Q: The target is an ATPase from Clostridium, or possibly one domain of it: MKVIKRDGEVENFEISKIKVSIMKASDDIDEPLNKGDISSIGDIVEEFIKKNYRDSIKSSEIHDIVVNILEKNAFKNIAKAYDRTYDKAIR

The starting antibody Fv, numbered sequentially along its heavy (HC) and light (LC) chains, is: VH: EVQLVESGGGLVQPGGSLRLSCAASGFTFSSYEMHWVRQAPGKGLEWVAYINLSNGNIYYADSVKGRFTISADTSKNTAYLQMNSLRAEDTAVYYCARFDMGLGNIIYALDYWGQGTLVTVSS VL: DIQMTQSPSSLSASVGDRVTITCRASQSVSVFLAWYQQKPGKAPKLLIYSASNLQSGVPSRFSGSRSGTDFTLTISSLQPEDFATYYCQQDFSARPTFGQGTKVEIK

A model of the two together, with the target as the first chain:
Amino acid sequence: MKVIKRDGEVENFEISKIKVSIMKASDDIDEPLNKGDISSIGDIVEEFIKKNYRDSIKSSEIHDIVVNILEKNAFKNIAKAYDRTYDKAIR
Amino acid sequence: EVQLVESGGGLVQPGGSLRLSCAASGFTFSSYEMHWVRQAPGKGLEWVAYINLSNGNIYYADSVKGRFTISADTSKNTAYLQMNSLRAEDTAVYYCARFDMGLGNIIYALDYWGQGTLVTVSS
Amino acid sequence: DIQMTQSPSSLSASVGDRVTITCRASQSVSVFLAWYQQKPGKAPKLLIYSASNLQSGVPSRFSGSRSGTDFTLTISSLQPEDFATYYCQQDFSARPTFGQGTKVEIK
Repeated sequence: MKVIKRDGEVENFEISKIKVSIMKASDDIDEPLNKGDISSIGDIVEEFIKKNYRDSIKSSEIHDIVVNILEKNAFKNIAKAYDRTYDKAIR
Repeated sequence: EVQLVESGGGLVQPGGSLRLSCAASGFTFSSYEMHWVRQAPGKGLEWVAYINLSNGNIYYADSVKGRFTISADTSKNTAYLQMNSLRAEDTAVYYCARFDMGLGNIIYALDYWGQGTLVTVSS
Repeated sequence: DIQMTQSPSSLSASVGDRVTITCRASQSVSVFLAWYQQKPGKAPKLLIYSASNLQSGVPSRFSGSRSGTDFTLTISSLQPEDFATYYCQQDFSARPTFGQGTKVEIK
């Protein structure tokens, strides 16, 4: 599984990078996730991506998936914080 | 066995009120979203509202916002749609449906639907 | 709101035909798209979720695909029980929206 970045660079898909980004967003708003929560969300994200994408996924789609999963699983404030980090990166 | 049964439809005058119920069974109600979708006679499907029972989020279509209120009673496994200030264009069959976004096998779709209840708004 | 445009609005086909229905989103919805079948007087039934995943109990002649914001439902060999109206719905935004529907009629 490859990740296609906004600049066209290609990286390997690594769920650990997504987990770090989620954890950072939770820390930035003083709502830290416990180890069980980050593991559970990470597993959901990884399974969803692997089920729906075969060879590659754009980083913008990973972002959208993570925001949706966080919102649907009762982490609304962390989803907003994660979404703001993405907005900063593009503008 | 997942079941959804709507009730509370009927004939009502413009400006009137009606409350729809959606009785759910066969699944962990509090782990899902419950949606209302309506279909005017001879027309397509129109999403109306949903409530996410795991996080409490509520959203409405612009056409009903301010007039309709979605709610749920998890102790009764029942979702509700309170409809106020009804208009002729609210005439439709109203379906309730379950949105599966649970852990494990995430579907992200309306996987079970009730049979619908008819609401007629007419003078 | 995200607009979902289905094409065609209706079609006539014979049993055994390959049928293709398209749905286009006005903006990206990622893979958050579902297909529903509805027969007259009945509730809609889920066919395809997350653009391409077949719901349990749905015959394998149904398939879904995605190319960017364009989504396709394909029936590889139309059967008599497949004459119905088909709807797409995006589940990406906070306010999910349906396409206008495609009616499949017997020729």

A: Every structure and change in binding described here is a prediction, not a measurement.

Q: What do HC I106L, HC Y108W and LC F92L do?

A: They are expected to help greatly, and this variant becomes the template. In CDR-H3, HC Trp108 keeps tyrosine's contacts with the target's Phe48 and Lys72 and adds Asn68 and Ile69, so its larger ring probably covers this helical surface better. HC Leu106 lies against target Glu47, where isoleucine met Ile44 and Phe48. LC Leu92 rests on target Asp64, as phenylalanine did.

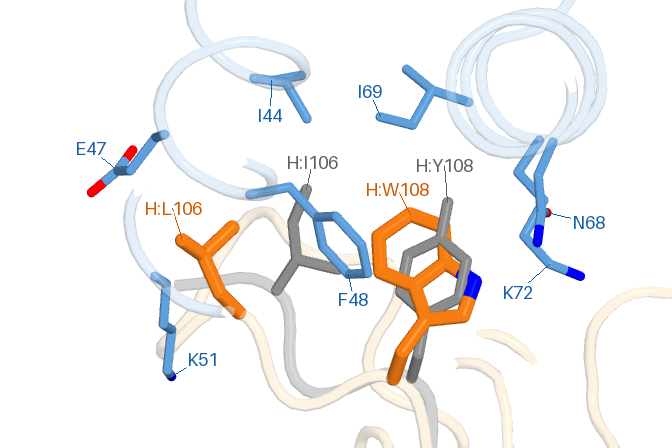
HC Y108W and I106L near target Ile44, Phe48 and Lys72, with old side chains gray, new ones orange and target residues blue. In every panel, a dashed line is a polar contact in that particular model; the text counts only contacts that most of the models share.

Q: Next, LC S30A, S50I and N53H?

A: This variant is expected to be a weaker binder. LC Ala30 lacks the hydroxyl that hydrogen-bonded to target Asp64. LC Ile50 and His53 add packing around the target's Phe48, Lys51 and Asn52, but neighboring hydrogen bonds to Lys51 disappear, perhaps through crowding.

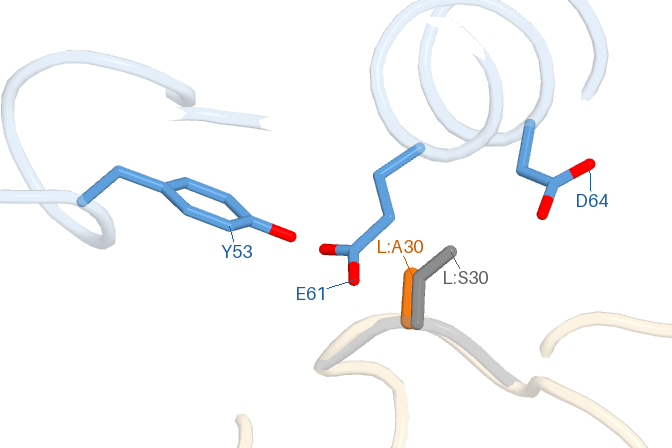
LC S30A beside target Tyr53, Glu61 and Asp64.

Q: How about HC L103I with LC F32N and Y49L?

A: They are expected to hurt badly, leaving no reliable placement on the target. In the template, HC Leu103 touches target Ile44, and LC Tyr49 hydrogen-bonds to Lys51. LC Phe32 covers the target's Phe48, Ile65 and Asn68, a largely hydrophobic patch that probably suits small, polar asparagine poorly.

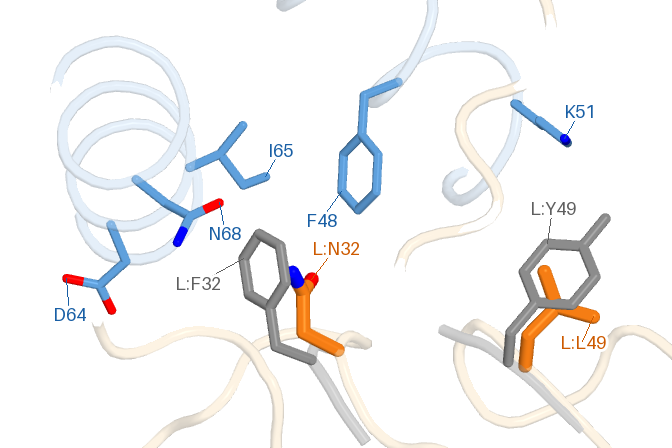
LC F32N and Y49L near target Phe48, Lys51 and Ile65.

Q: And HC Y59H with LC F32M?

A: The pair is expected to help and is carried into the template. HC His59 retains the hydrogen bond to target Glu71, and LC Met32 covers the same patch as phenylalanine, perhaps fitting more easily because it is flexible. Elsewhere, HC Asn57 gains a hydrogen bond to target Lys76, and HC Leu103 extends to Asp43 and Glu47.

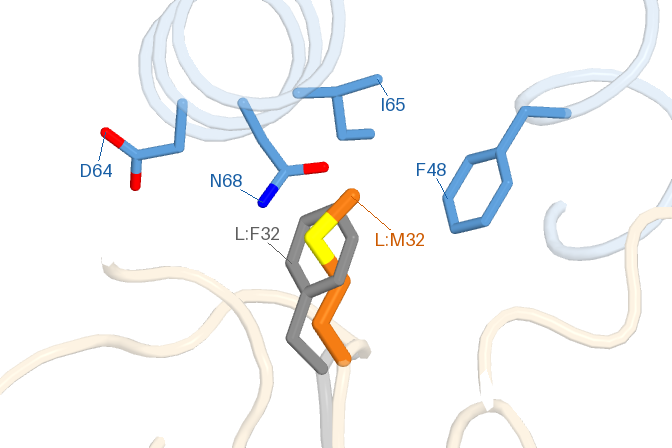
LC F32M against target Phe48, Ile65 and Asn68.

Q: What about HC L53P, HC L106I and LC L92F?

A: Binding is expected to stay about the same, so the template stands. HC position 53 has no lasting contact either way, HC Ile106 adds target Ile44 to Glu47 and Phe48, and LC Phe92 keeps leucine's contacts. Restoring these two starting residues at no apparent cost suggests that HC Trp108 drove the first gain.

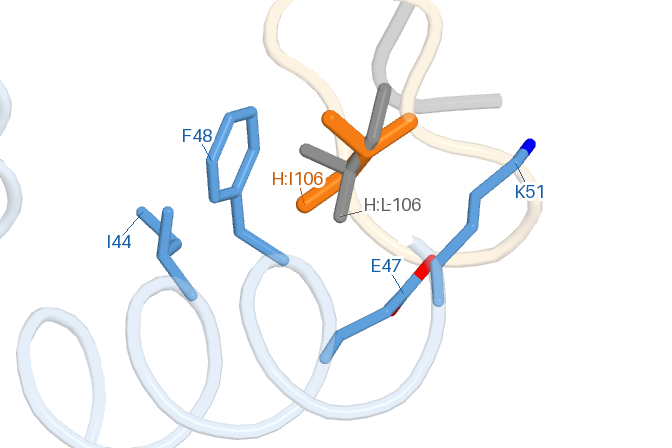
HC L106I near target Ile44, Glu47 and Phe48.

Q: What happens with HC Y50Q and LC S30R?

A: A much weaker binder is expected, with no dependable binding position. HC Tyr50 only grazes target Lys72, and LC Ser30 brushes Tyr53, Glu61 and Ile65. Arginine might seem suited to the nearby acids, but there may be too little room.

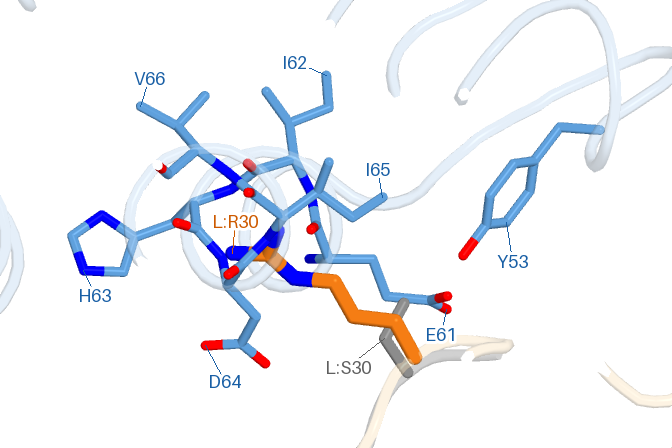
LC S30R near target Tyr53, Glu61 and Asp64, with the variant overlaid on the template's pose.

Q: And HC L103M, HC I107T and LC M32L?

A: These are expected to hurt considerably. HC Met103 gives up leucine's hold on the target's Asp43, Ile44 and Glu47, while LC Leu32, with its shorter reach, loses Ile65. Hydrophobic character alone seems insufficient without the matching shape. HC position 107 has no consistent contact before or after.

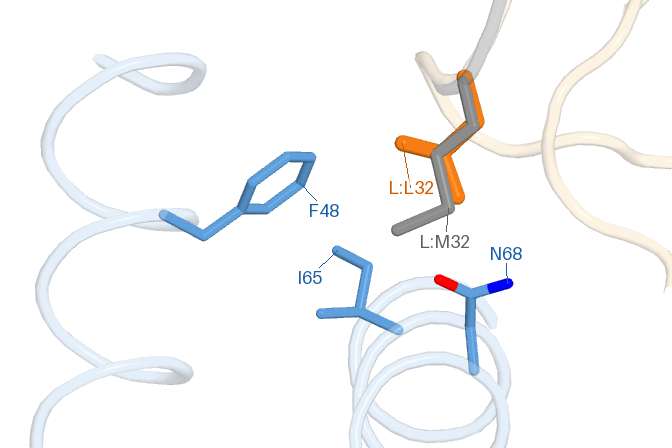
LC M32L near target Phe48, Ile65 and Asn68.

Q: How does HC L103I fare with LC M32F and N53T?

A: The variant is expected to bind far more weakly. HC Ile103 also loses leucine's contacts, possibly because it branches closer to the backbone. LC Thr53 loses the hydrogen bond to target Asn52, while LC Phe32 touches the same residues as methionine.

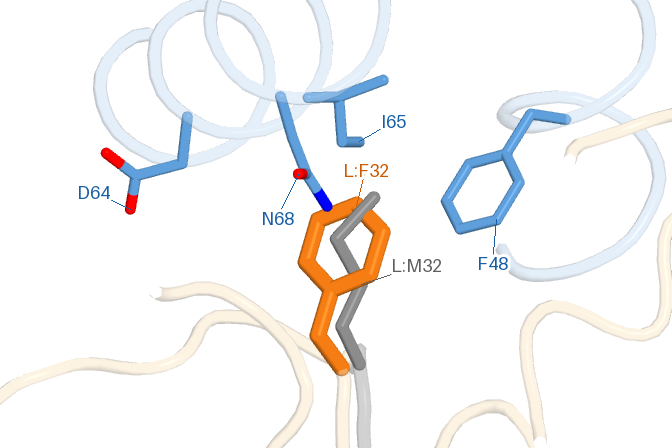
LC M32F against target Phe48, Ile65 and Asn68.

Q: What of HC I58H with LC S30H and L92I?

A: They are expected to hurt severely, and the complex cannot be modelled with confidence. HC Ile58 only skims target Lys76. Histidine adds bulk at LC position 30, and isoleucine could disturb LC position 92, where leucine lies on target Asp64 and its backbone hydrogen-bonds to Asn68.

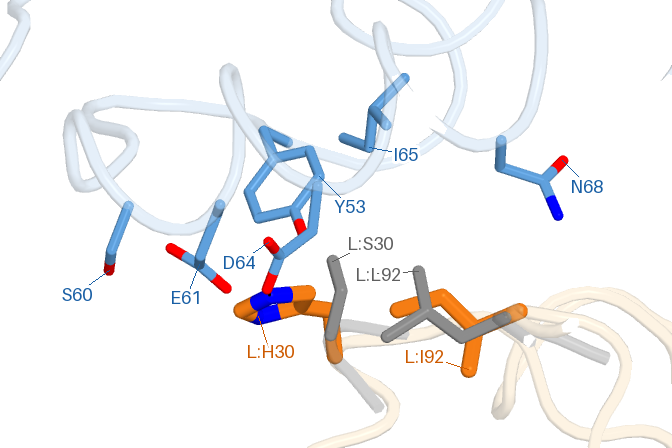
LC S30H and L92I near target Glu61, Asp64 and Asn68.

Q: Next, HC N55R with LC S30Y and L92Q?

A: Expect a far weaker binder, again without a trustworthy placement. HC Asn55 hydrogen-bonds to the backbone of target Lys72 and touches Ala74, a close approach that long arginine may not manage. LC position 30 is again enlarged and LC position 92 turns polar, so the cause cannot be isolated.

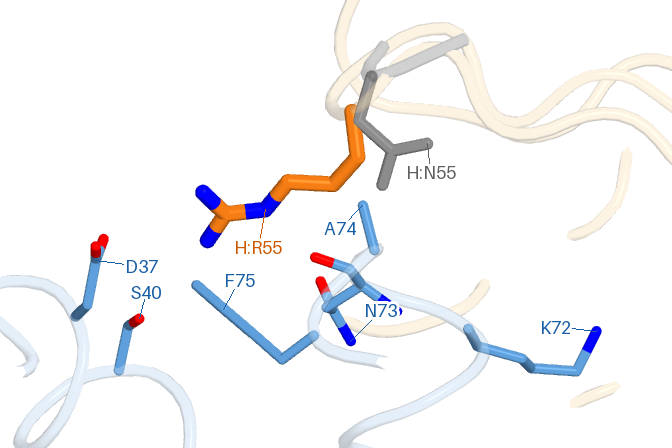
HC N55R near target Lys72, Asn73 and Ala74.

Q: And HC Y50F, HC N55S and LC S28G?

A: This set is expected to hurt. HC Ser55 still touches target Ala74 but loses the bond to Lys72's backbone, probably being too short. HC Phe50 grazes Lys72 as tyrosine did, and LC Gly28 gives up a faint contact with target Asp64.

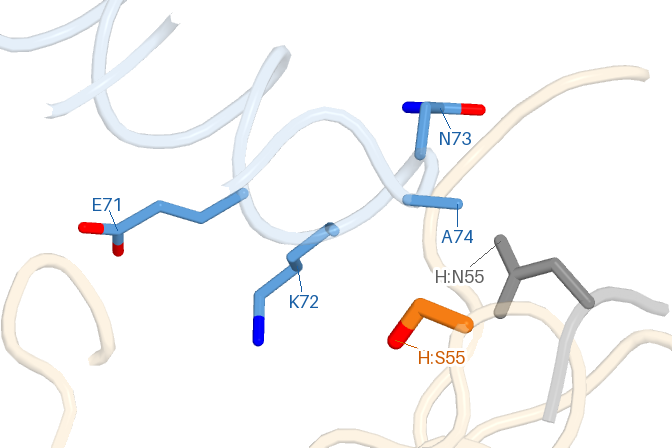
HC N55S beside target Lys72 and Ala74.

Q: What do HC N57D, LC Y49E and LC N53F do?

A: They are expected to hurt a great deal. HC Asp57 and LC Glu49 form salt bridges with the target's Lys76 and Lys51, but hydrogen bonds from HC position 57 to target Glu71 and LC position 53 to Asn52 vanish. HC Leu103 also leaves target Asp43 and Ile44. Exposed charge pairs, screened by water, may not repay those losses.

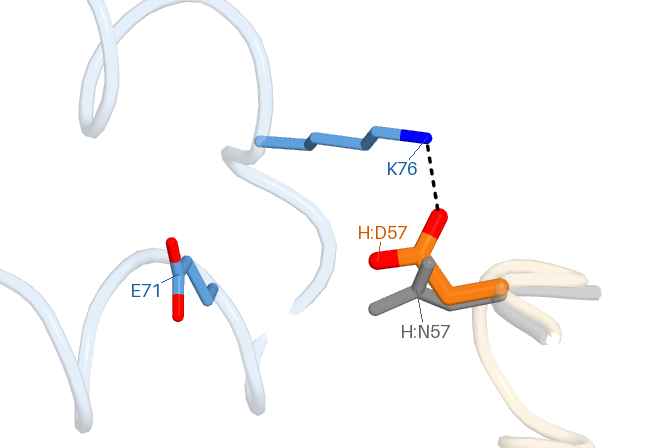
HC N57D near target Glu71 and Lys76, with the template overlaid on the variant's pose.

Q: How about HC F99E with LC S30N?

A: A much weaker binder is expected, with its position on the target uncertain. HC Phe99 lies against target Lys72; glutamate complements that charge but removes a ring that probably supports the lysine's hydrocarbon stem. Even asparagine may be too large at LC position 30.

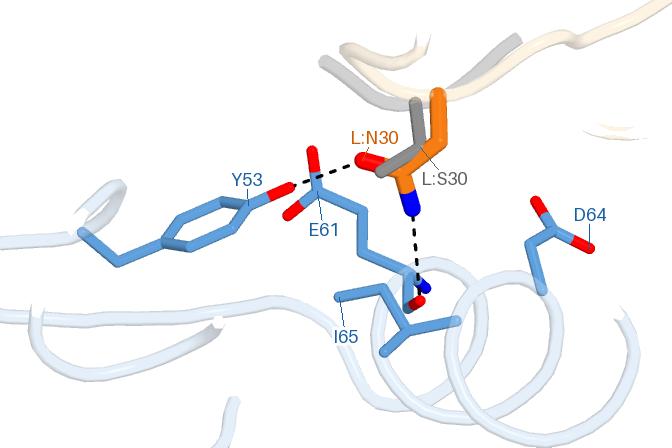
LC S30N near target Tyr53, Glu61 and Ile65.

Q: And HC M101Q, HC L103K and LC V31F?

A: Together they are expected to hurt substantially. HC Gln101 loses methionine's contact with target Lys72, and HC Lys103 finds no lasting contact despite the acidic Asp43 and Glu47. LC Phe31 keeps target Asn52 and Tyr53 but loses Phe48, suggesting that compact valine fits better.

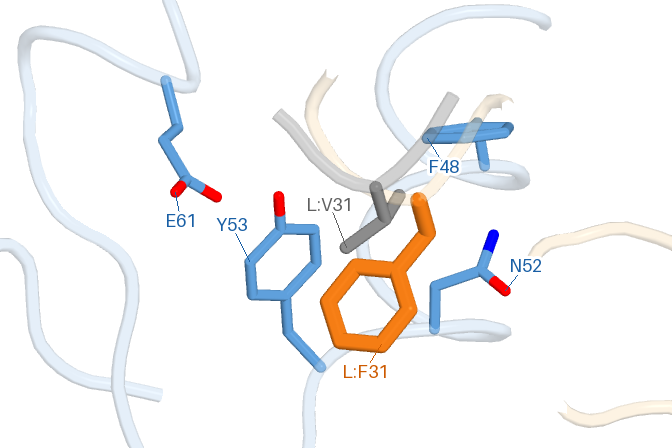
LC V31F near target Phe48, Asn52 and Tyr53.

Q: What about HC G102V with LC S30G and D91S?

A: This variant is expected to be a stronger binder and becomes the template. HC Val102 makes no regular contact, and LC Gly30 only brushes target Glu61. LC Ser91 keeps the backbone hydrogen bond to target Asn68 but loses a salt bridge to Lys72. HC Leu106 picks up target Ile44, yet the contacts do not clearly explain the gain.

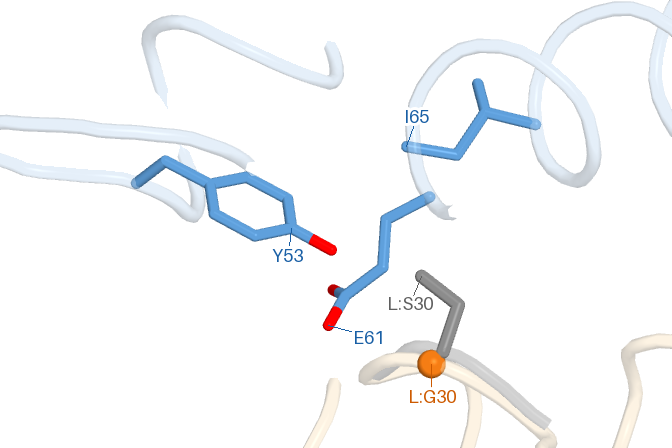
LC S30G near target Tyr53, Glu61 and Ile65.

Q: Next, HC M101L with LC V31A and M32F?

A: They are expected to hurt. LC Ala31 keeps target Tyr53 but seems too small to reach Phe48 and Asn52. HC Leu101 gains target Lys72 while HC Trp108 loses it, and LC Phe32 matches methionine's contacts.

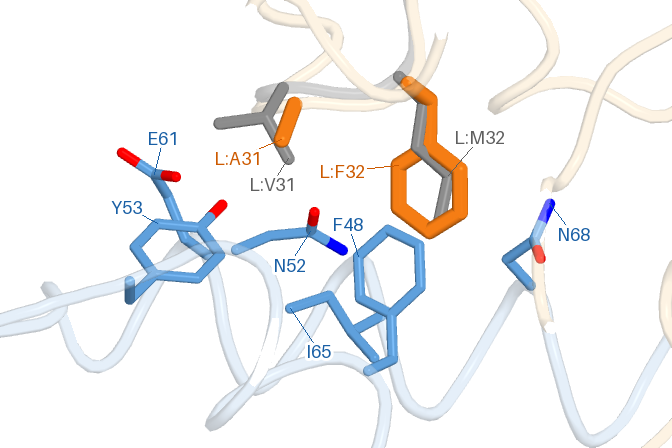
LC M32F and V31A near target Phe48, Tyr53 and Ile65.

Q: And HC I107A with HC W108E?

A: Binding is expected to be far weaker, with no convincing arrangement of the complex. HC Ile107 scarcely meets target Lys51, but HC Trp108 spans Ile44, Phe48, Ile69 and Lys72 and hydrogen-bonds to Asn68. Glutamate would put a charge against that mostly nonpolar surface, the likelier cause.

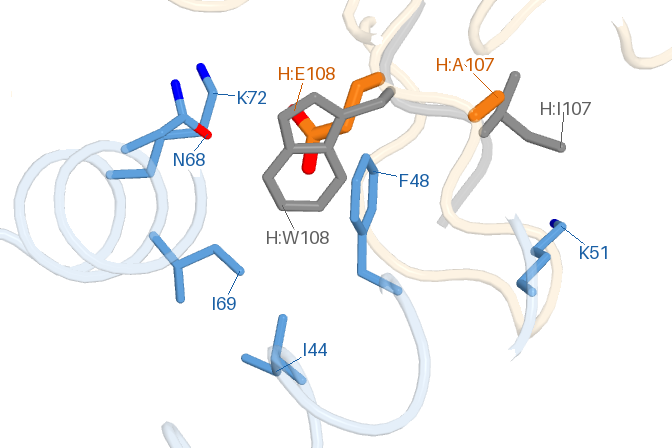
HC W108E and I107A near target Phe48, Ile69 and Lys72, with the variant overlaid on the template's pose.

Q: What happens with HC H59R, LC V31F and LC M32Q?

A: These are expected to hurt heavily, and no credible placement emerges. Arginine may not reproduce HC His59's hydrogen bond to target Glu71. Around target Phe48, LC Phe31 adds bulk and LC Gln32 replaces nonpolar methionine with an amide, both plausibly poor fits.

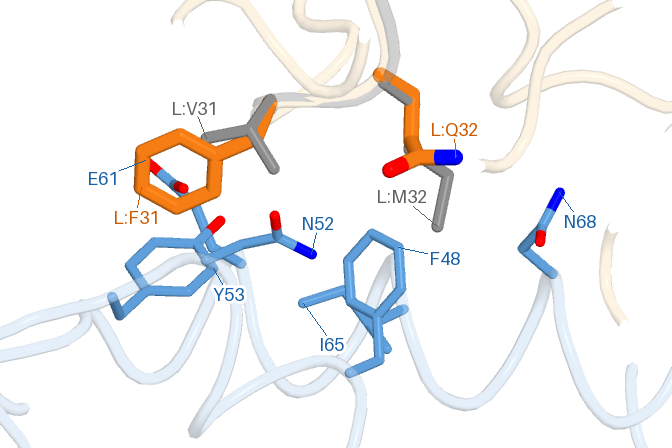
LC V31F and M32Q near target Phe48, Tyr53 and Ile65, with the variant overlaid on the template's pose.

Q: Which design is best overall?

A: The current template, expected to be a much stronger binder than the start. It carries HC Y59H, G102V, I106L and Y108W, with LC S30G, F32M, D91S and F92L.

Its sequence is: VH: EVQLVESGGGLVQPGGSLRLSCAASGFTFSSYEMHWVRQAPGKGLEWVAYINLSNGNIHYADSVKGRFTISADTSKNTAYLQMNSLRAEDTAVYYCARFDMVLGNLIWALDYWGQGTLVTVSS VL: DIQMTQSPSSLSASVGDRVTITCRASQSVGVMLAWYQQKPGKAPKLLIYSASNLQSGVPSRFSGSRSGTDFTLTISSLQPEDFATYYCQQSLSARPTFGQGTKVEIK

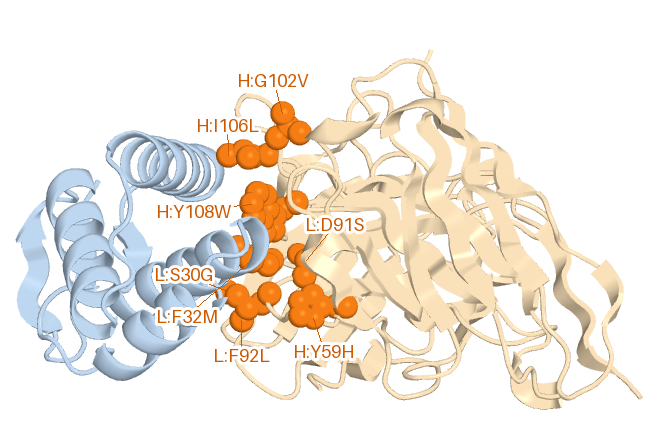
The final complex, with the target pale blue, the binder pale orange and side chains that differ from the start as orange spheres.

Q: What does this target want from a binder?

A: The predictions favor well-fitted nonpolar cover for the target's Ile44, Phe48, Ile65 and Ile69: tryptophan at HC 108, leucine at HC 103, leucine or isoleucine at HC 106, valine at LC 31 and methionine at LC 32. At LC 92, leucine or phenylalanine serves.

Around that core, they favor keeping HC Asn55, Asn57 and His59 for hydrogen bonds near the target's Glu71, Lys72 and Lys76, and LC Asn53 for target Asn52. HC Phe99 and LC Tyr49 lie against the target's Lys72 and Lys51, while HC Glu33 and LC Arg66 form salt bridges with Lys72 and Glu61.

They disfavor anything larger than serine at LC 30, polar side chains in the core, and trading existing packing or hydrogen bonds for new charge pairs. Because mutations always come in groups here, each single-position preference remains an inference.